A glutamate on a helix of the target, a DUF1330 domain-containing protein, stood out in the binding site, where the CDR2 loop of a nanobody met it with both side-chain and backbone hydrogen bonds. Nothing was tested at the bench: all structures and effects on binding were computed.

Target sequence: MAITLCVLLWAAEGEGETLGAYESDVLTLVPAHGGRVLQRVTNVAHTDDAAHGGVQPTEVQIIEMPDEDALAAYIADPARAGRLDVRERAVARTEILRVRPVD

Starting nanobody: QVQLVESGGGMVQPGGSLRLSCAASGFFFILYAMSWVRRAPGKGPEWVSYITPASRKIDYADSVKGRFTISRDNAKNTLYLQMNSLKPEDTALYYCARNLNKYRLRDFDIWGQGTQVTVSS

A model of the two together, with the target as the first chain:
Amino acid sequence: MAITLCVLLWAAEGEGETLGAYESDVLTLVPAHGGRVLQRVTNVAHTDDAAHGGVQPTEVQIIEMPDEDALAAYIADPARAGRLDVRERAVARTEILRVRPVD
Amino acid sequence: QVQLVESGGGMVQPGGSLRLSCAASGFFFILYAMSWVRRAPGKGPEWVSYITPASRKIDYADSVKGRFTISRDNAKNTLYLQMNSLKPEDTALYYCARNLNKYRLRDFDIWGQGTQVTVSS
């Protein structure tokens, strides 16, 4: 059964551009695992308040994956593993919600 | 279901060693910084140690530096705490916790049930 995710990302202090570039890179893997990036948006407030962990997220993504196995494979993709230190630098906080469209 | 399940606690004499494990499920462990937190009898929670997703940043409370080693195995979704040279003051319920934010070491959104460590002479 298809899974829809709402991914909320907070950039580390001064790393907003790094987060953006990193996500542009790894999101290219989503179709390889049978998924789709339905929407990707950035917060126009542009806050890097690392002292508070960022009150609002920097970036929000709506992603669809065909099933849990595909999602797990995307997260564990060796190309992502090879960039884990970049992610660690760029991302201060991650929240992942399982969501569905509201009719 | 999001879960953190600690194990490896027990009774040990001063100077002894224990290795704690924390099995994570229901979330993508590799994406999160993780901590060990302990609660001694009659005291509030005390942060013990912290490790980032790629293990590039590791930190310890002064009271355990040099004696405890935190590690993680992202392929097994498991967090570890190697405890050496244990002292009676290390007696506590030890919790595995998921960090909310890499800048706030005291902010945790998910906790385990804890594993008891008792160090008695």
């Amino acid at each position: 059964m298809a899974i829809t995710l709402c991914v909320l990302l907070w950039a580390a202090e001064g790393e907003g551009e790094t987060l953006g570039a990193y996500e542009s890179d790894v999101l290219t893997l989503v179709p390889a695992h049978g998924g789709r990036v339905l929407q990707r948006v950035t917060n126009v407030a542009h806050t890097d308040d690392a002292a508070h962990g960022g009150v609002q997220p920097t970036e929000v993504q709506i992603i669809e994956m065909p099933d849990e196995d595909a999602l797990a494979a995307y997260i564990a993709d060796p190309a992502r593993a090879g960039r884990l230190d970049v992610r660690e630098r760029a991302v201060a906080r991650t929240e992942i919600l399982r969501v569905r469209p509201v009719d | 279901q999001v879960q953190l399940v600690e194990s490896g606690g027990g009774m040990v004499q001063p100077g002894g060693s224990l290795r704690l494990s924390c099995a994570a499920s229901g979330f993508f462990f590799i994406l999160y910084a993780m901590s060990w937190v302990r609660r001694a009898p009659g005291k509030g929670p005390e942060w013990v140690s912290y490790i980032t997703p790629a293990s590039r940043k590791i930190d310890y409370a002064d009271s355990v530096k040099g004696r405890f080693t935190i590690s993680r195995d992202n392929a097994k979704n498991t967090l570890y705490l190697q405890m050496n040279s244990l002292k009676p003051e290390d007696t506590a319920l030890y919790y595995c916790a998921r960090n909310l934010n890499k800048y706030r070491l005291r902010d945790f959104d998910i906790w385990g049930q804890g594993t008891q460590v008792t160090v008695s002479s």

Numbering ran sequentially along each chain, making that glutamate E88. Each variant was built on, and compared with, the best design so far.

The first change, I30→W, replaced a CDR1 isoleucine that rested against target L84. The predicted result was a large loss of binding. The complex could not be placed reliably, so crowding by the indole was only a possible explanation.

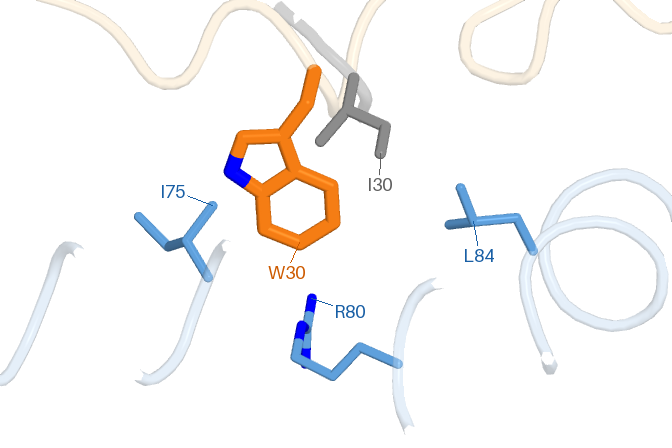
I30→W is shown near target I75, R80 and L84, with the old side chain gray, the new one orange and target residues blue. Here and below, any dashes link polar atoms that lie close in one sampled model; the description keeps to bonds found in a majority of the models.

L31→G removed the neighbouring side chain, which lay against target R87. Relative to the start, the modelled interaction was much weaker. No dependable binding geometry emerged; glycine may have both cost a nonpolar contact and loosened the loop.

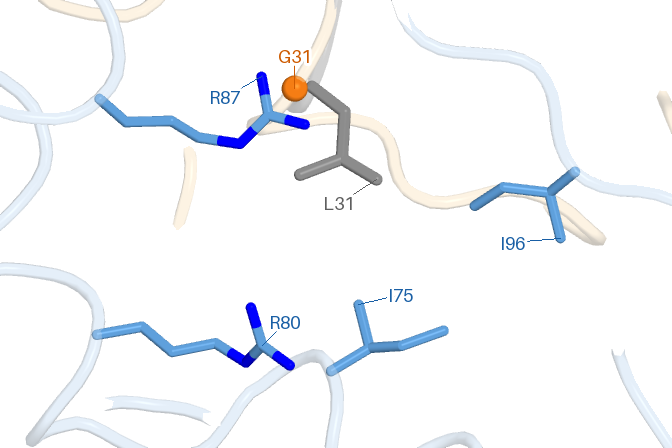
L31→G is shown with target I75, R80, R87 and I96.

F28→M altered the CDR1 residue covering a hydrophobic patch of target L71, I75 and I96. This variant was predicted to bind worse. Methionine reached the same residues, but a flexible chain probably fitted them less well than a flat ring.

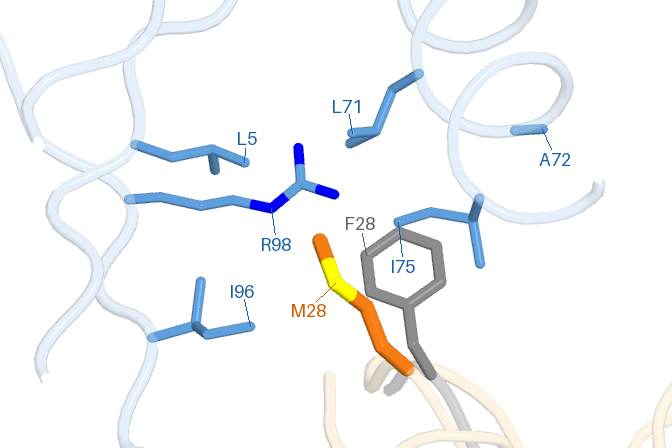
F28→M is shown with target L71, A72, I75 and I96.

In CDR2, T52→S took a methyl group from a threonine that touched and hydrogen-bonded to target E88. Once it was introduced, the computed interaction strengthened, and the change was kept. Serine preserved both contacts, suggesting that the hydroxyl was the useful part and sat more easily without the branch.

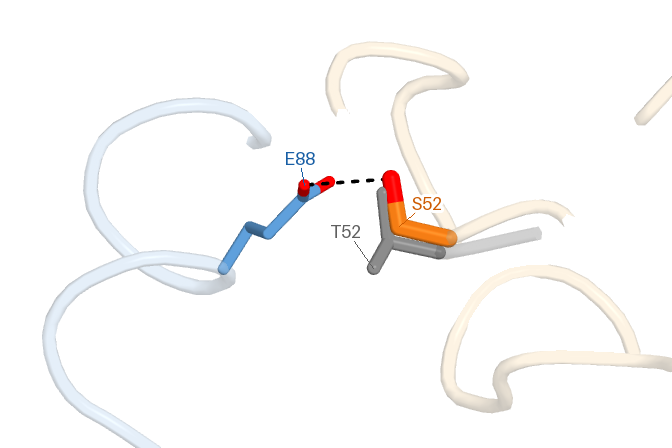
T52→S is shown beside target E88.

Y103→R replaced a CDR3 tyrosine that contacted target A12, H52 and A92 and hydrogen-bonded to the E13 backbone. It severely impaired predicted binding. Arginine only grazed the target around A12 and G53, and the lost ring contacts and hydrogen bond probably outweighed a new contact between binder F28 and target A72.

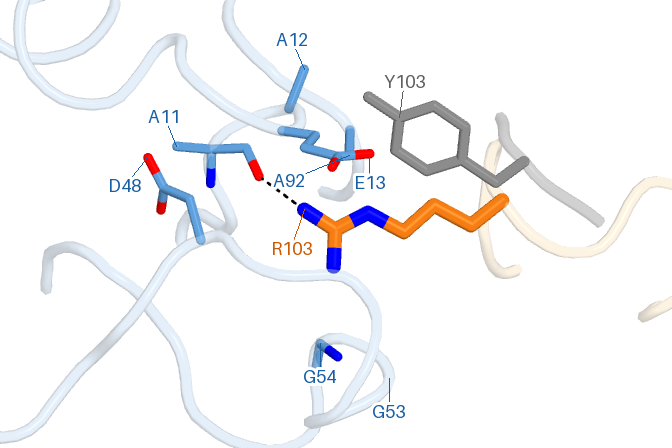
Y103→R is shown with target A12, E13, G53 and A92.

L100→R lengthened a CDR3 residue that had only brushed target A92 and R93. The expected result was improved binding, and the change was carried forward with S52. The new arginine lay against target R93 despite their like charges. Arginines can stack, and the added contact may have outweighed the repulsion.

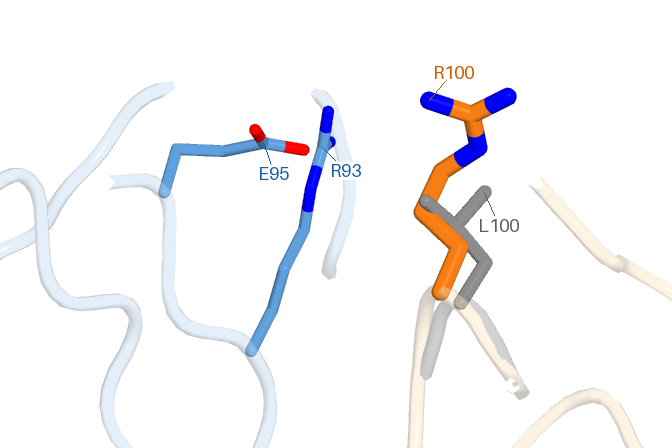
L100→R is shown with target R93 and E95.

R100→Y then exchanged that arginine, alongside target R93, for an uncharged ring. Relative to the best design so far, the predicted interaction was weaker. Tyrosine still touched R93 and removed the like-charge pairing, so the contacts did not explain the loss. Longer-range attraction between arginine and target E95 was one possibility.

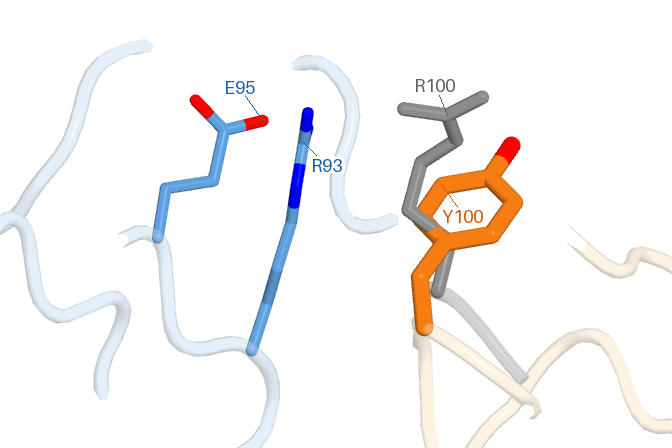
R100→Y is shown with target R93 and E95.

N101→Q extended a CDR3 asparagine that skimmed target G53, A92 and R93. The variant was computed to bind far worse. Glutamine touched G53 and R93 and hydrogen-bonded to the G53 backbone. These gains left the loss unexplained, although accommodating the longer chain may have strained the loop.

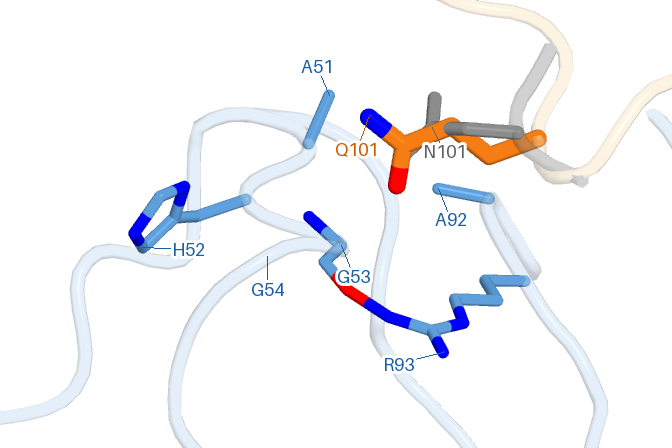
N101→Q is shown with target G53, A92 and R93.

F28→W enlarged the CDR1 ring, which at this stage rested on target L71 and I75. With tryptophan in place, the modelled interaction weakened. The indole also reached target I96, but together with the methionine result this suggested that shape mattered more here than hydrophobic area.

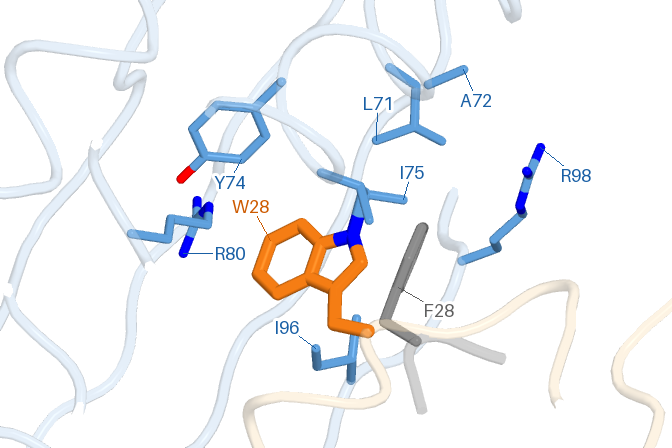
F28→W is shown with target L71, I75 and I96.

N101→F put a ring in place of the asparagine lying loosely by target G53, A92 and R93. It impaired predicted binding. Phenylalanine engaged target W10, G54, A92 and R93, and CDR1 gained contacts, but binder I30, L31 and P53 parted from target L84, R87 and E88, respectively. The ring seemed to shift the nanobody away from that helix.

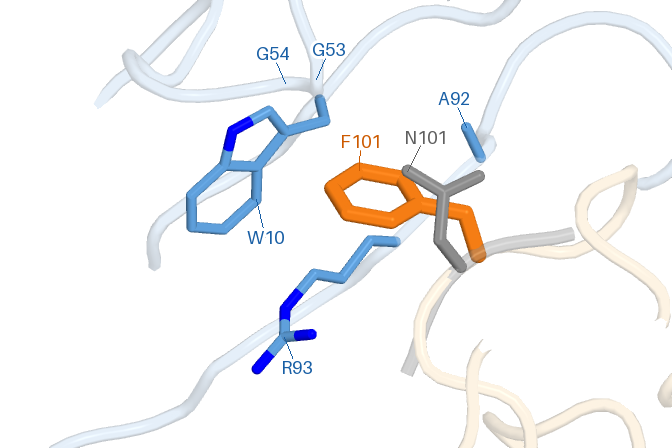
N101→F is shown with target W10, G54, A92 and R93.

I30→L moved the branch point of the side chain touching target L84. The predicted result was essentially no change in binding, and isoleucine stayed. Leucine leaned on target I75 instead, apparently trading one hydrophobic contact for a comparable one.

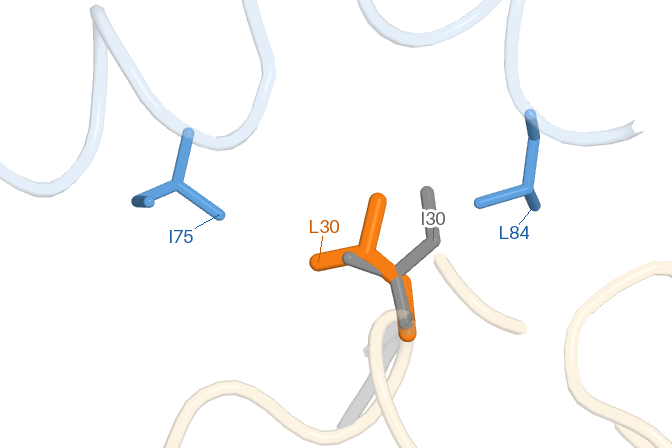
I30→L is shown with target I75 and L84.

Y32→E replaced a CDR1 tyrosine lying against T94 on a target strand. Compared with the best design so far, the computed interaction was much weaker. Glutamate found no lasting partner, although binder F28 and L31 gained contacts with target A72 and I75, respectively. Losing the ring and bringing an unpaired charge near a nonpolar surface were both plausible costs.

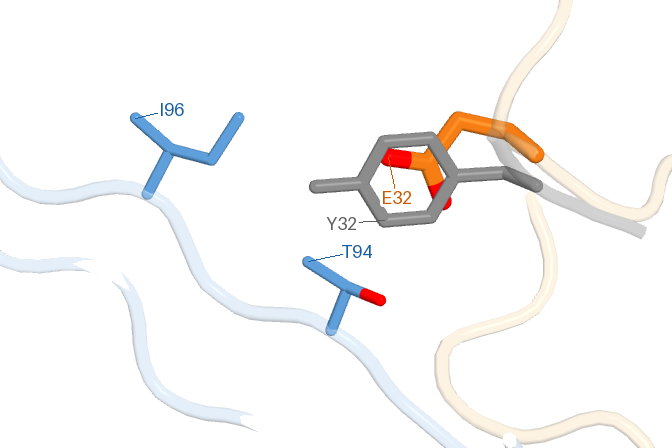
Y32→E is shown with target T94 and I96.

F29→L changed a CDR1 residue that had no persistent contact with the target. The variant was predicted to bind better, and L29 joined S52 and R100. Leucine also stayed clear of the target, but its neighbour F28 gained a contact with target A72. The benefit was presumably indirect, through the way the loop sat.

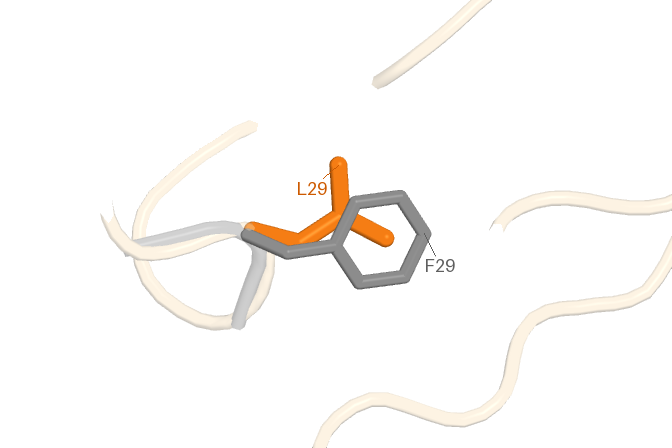
F29→L is shown with no target residue close enough to draw.

K57→R swapped a CDR2 lysine that made only glancing contact with target E88. After the swap, the modelled interaction persisted about unaltered, and lysine was retained. Arginine was just as peripheral, which probably explained why either positive side chain served.

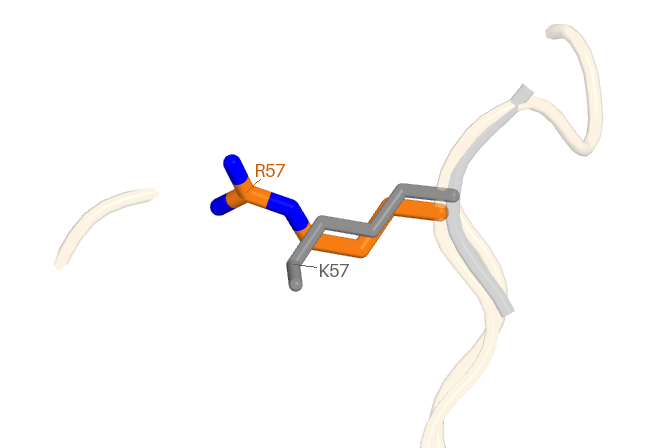
K57→R is shown with no target residue in drawing range.

I30→F placed a ring where isoleucine met target L84. It greatly impaired expected binding. Phenylalanine touched target I75, R80, L84 and R87, and binder L31 reached target I96, while F28 lost target A72. Alongside the tryptophan and leucine results, this implied a space suited to a medium aliphatic side chain.

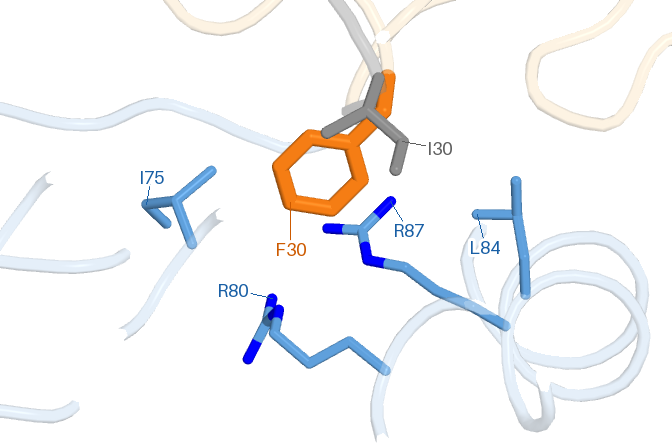
I30→F is shown with target I75, R80, L84 and R87.

Y103→L removed the tyrosine that spanned target A12 and A92 and hydrogen-bonded to the E13 backbone. The computed result was a loss of binding. Leucine held only A92, which binder N101 now touched too, while binder P53 left target E88 and K102 lost its hydrogen bond to the target R89 backbone. As with arginine, the likely deficit was a ring carrying a hydroxyl to the target loop.

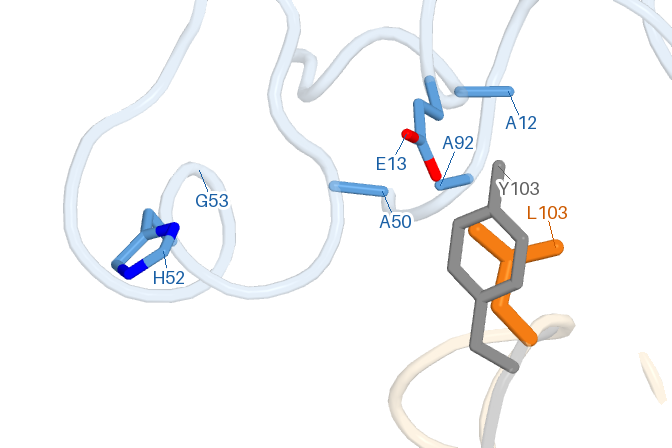
Y103→L is shown with target A12, E13 and A92.

S52→H replaced the serine hydrogen-bonded to target E88. Relative to the best design so far, the predicted interaction was far weaker. Histidine both touched and hydrogen-bonded to E88, but binder R56 no longer rested against that glutamate. Since serine had also outperformed threonine, space here appeared to be limited.

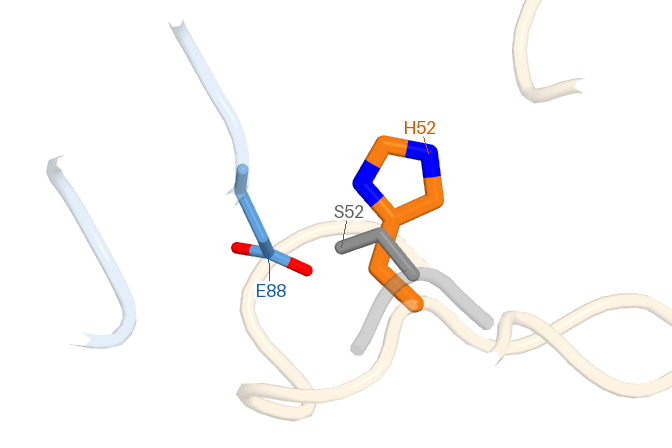
S52→H is shown beside target E88.

The best design overall combined F29→L, T52→S and L100→R. Its interface was modelled with confidence, and it was predicted to bind far better than the start.

Final nanobody: QVQLVESGGGMVQPGGSLRLSCAASGFFLILYAMSWVRRAPGKGPEWVSYISPASRKIDYADSVKGRFTISRDNAKNTLYLQMNSLKPEDTALYYCARNRNKYRLRDFDIWGQGTQVTVSS

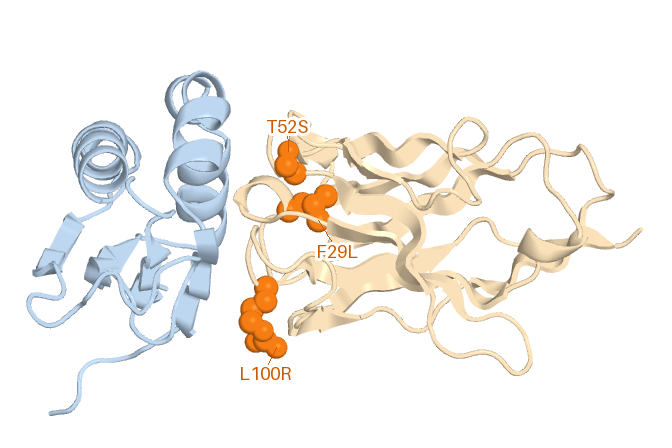
The final complex is shown with the target pale blue, the binder pale orange and the side chains that differ from the start as orange spheres.

The predictions favored a binder that engaged this target with all three loops. In CDR1, that meant phenylalanine at 28 over target L71, A72 and I75, isoleucine or leucine at 30, leucine at 31 against target R87 and tyrosine at 32 on target T94, supported by leucine at 29. In CDR2, they favored a small hydrogen-bond donor at 52 for target E88. In CDR3, they favored arginine at 100 beside target R93, a compact asparagine at 101 and tyrosine at 103 reaching the target E13 backbone.

Other contacts came from binder positions that were never varied: P53 and A54 against target E88, a salt bridge from R56 to target D85, and hydrogen bonds from K102 to the target backbone at E88, R89 and A92. The predictions disfavored stripping away the contacts at binder positions 31, 32 and 103, and adding bulk at 28, 30, 52 or 101, even when the larger side chain touched more of the target.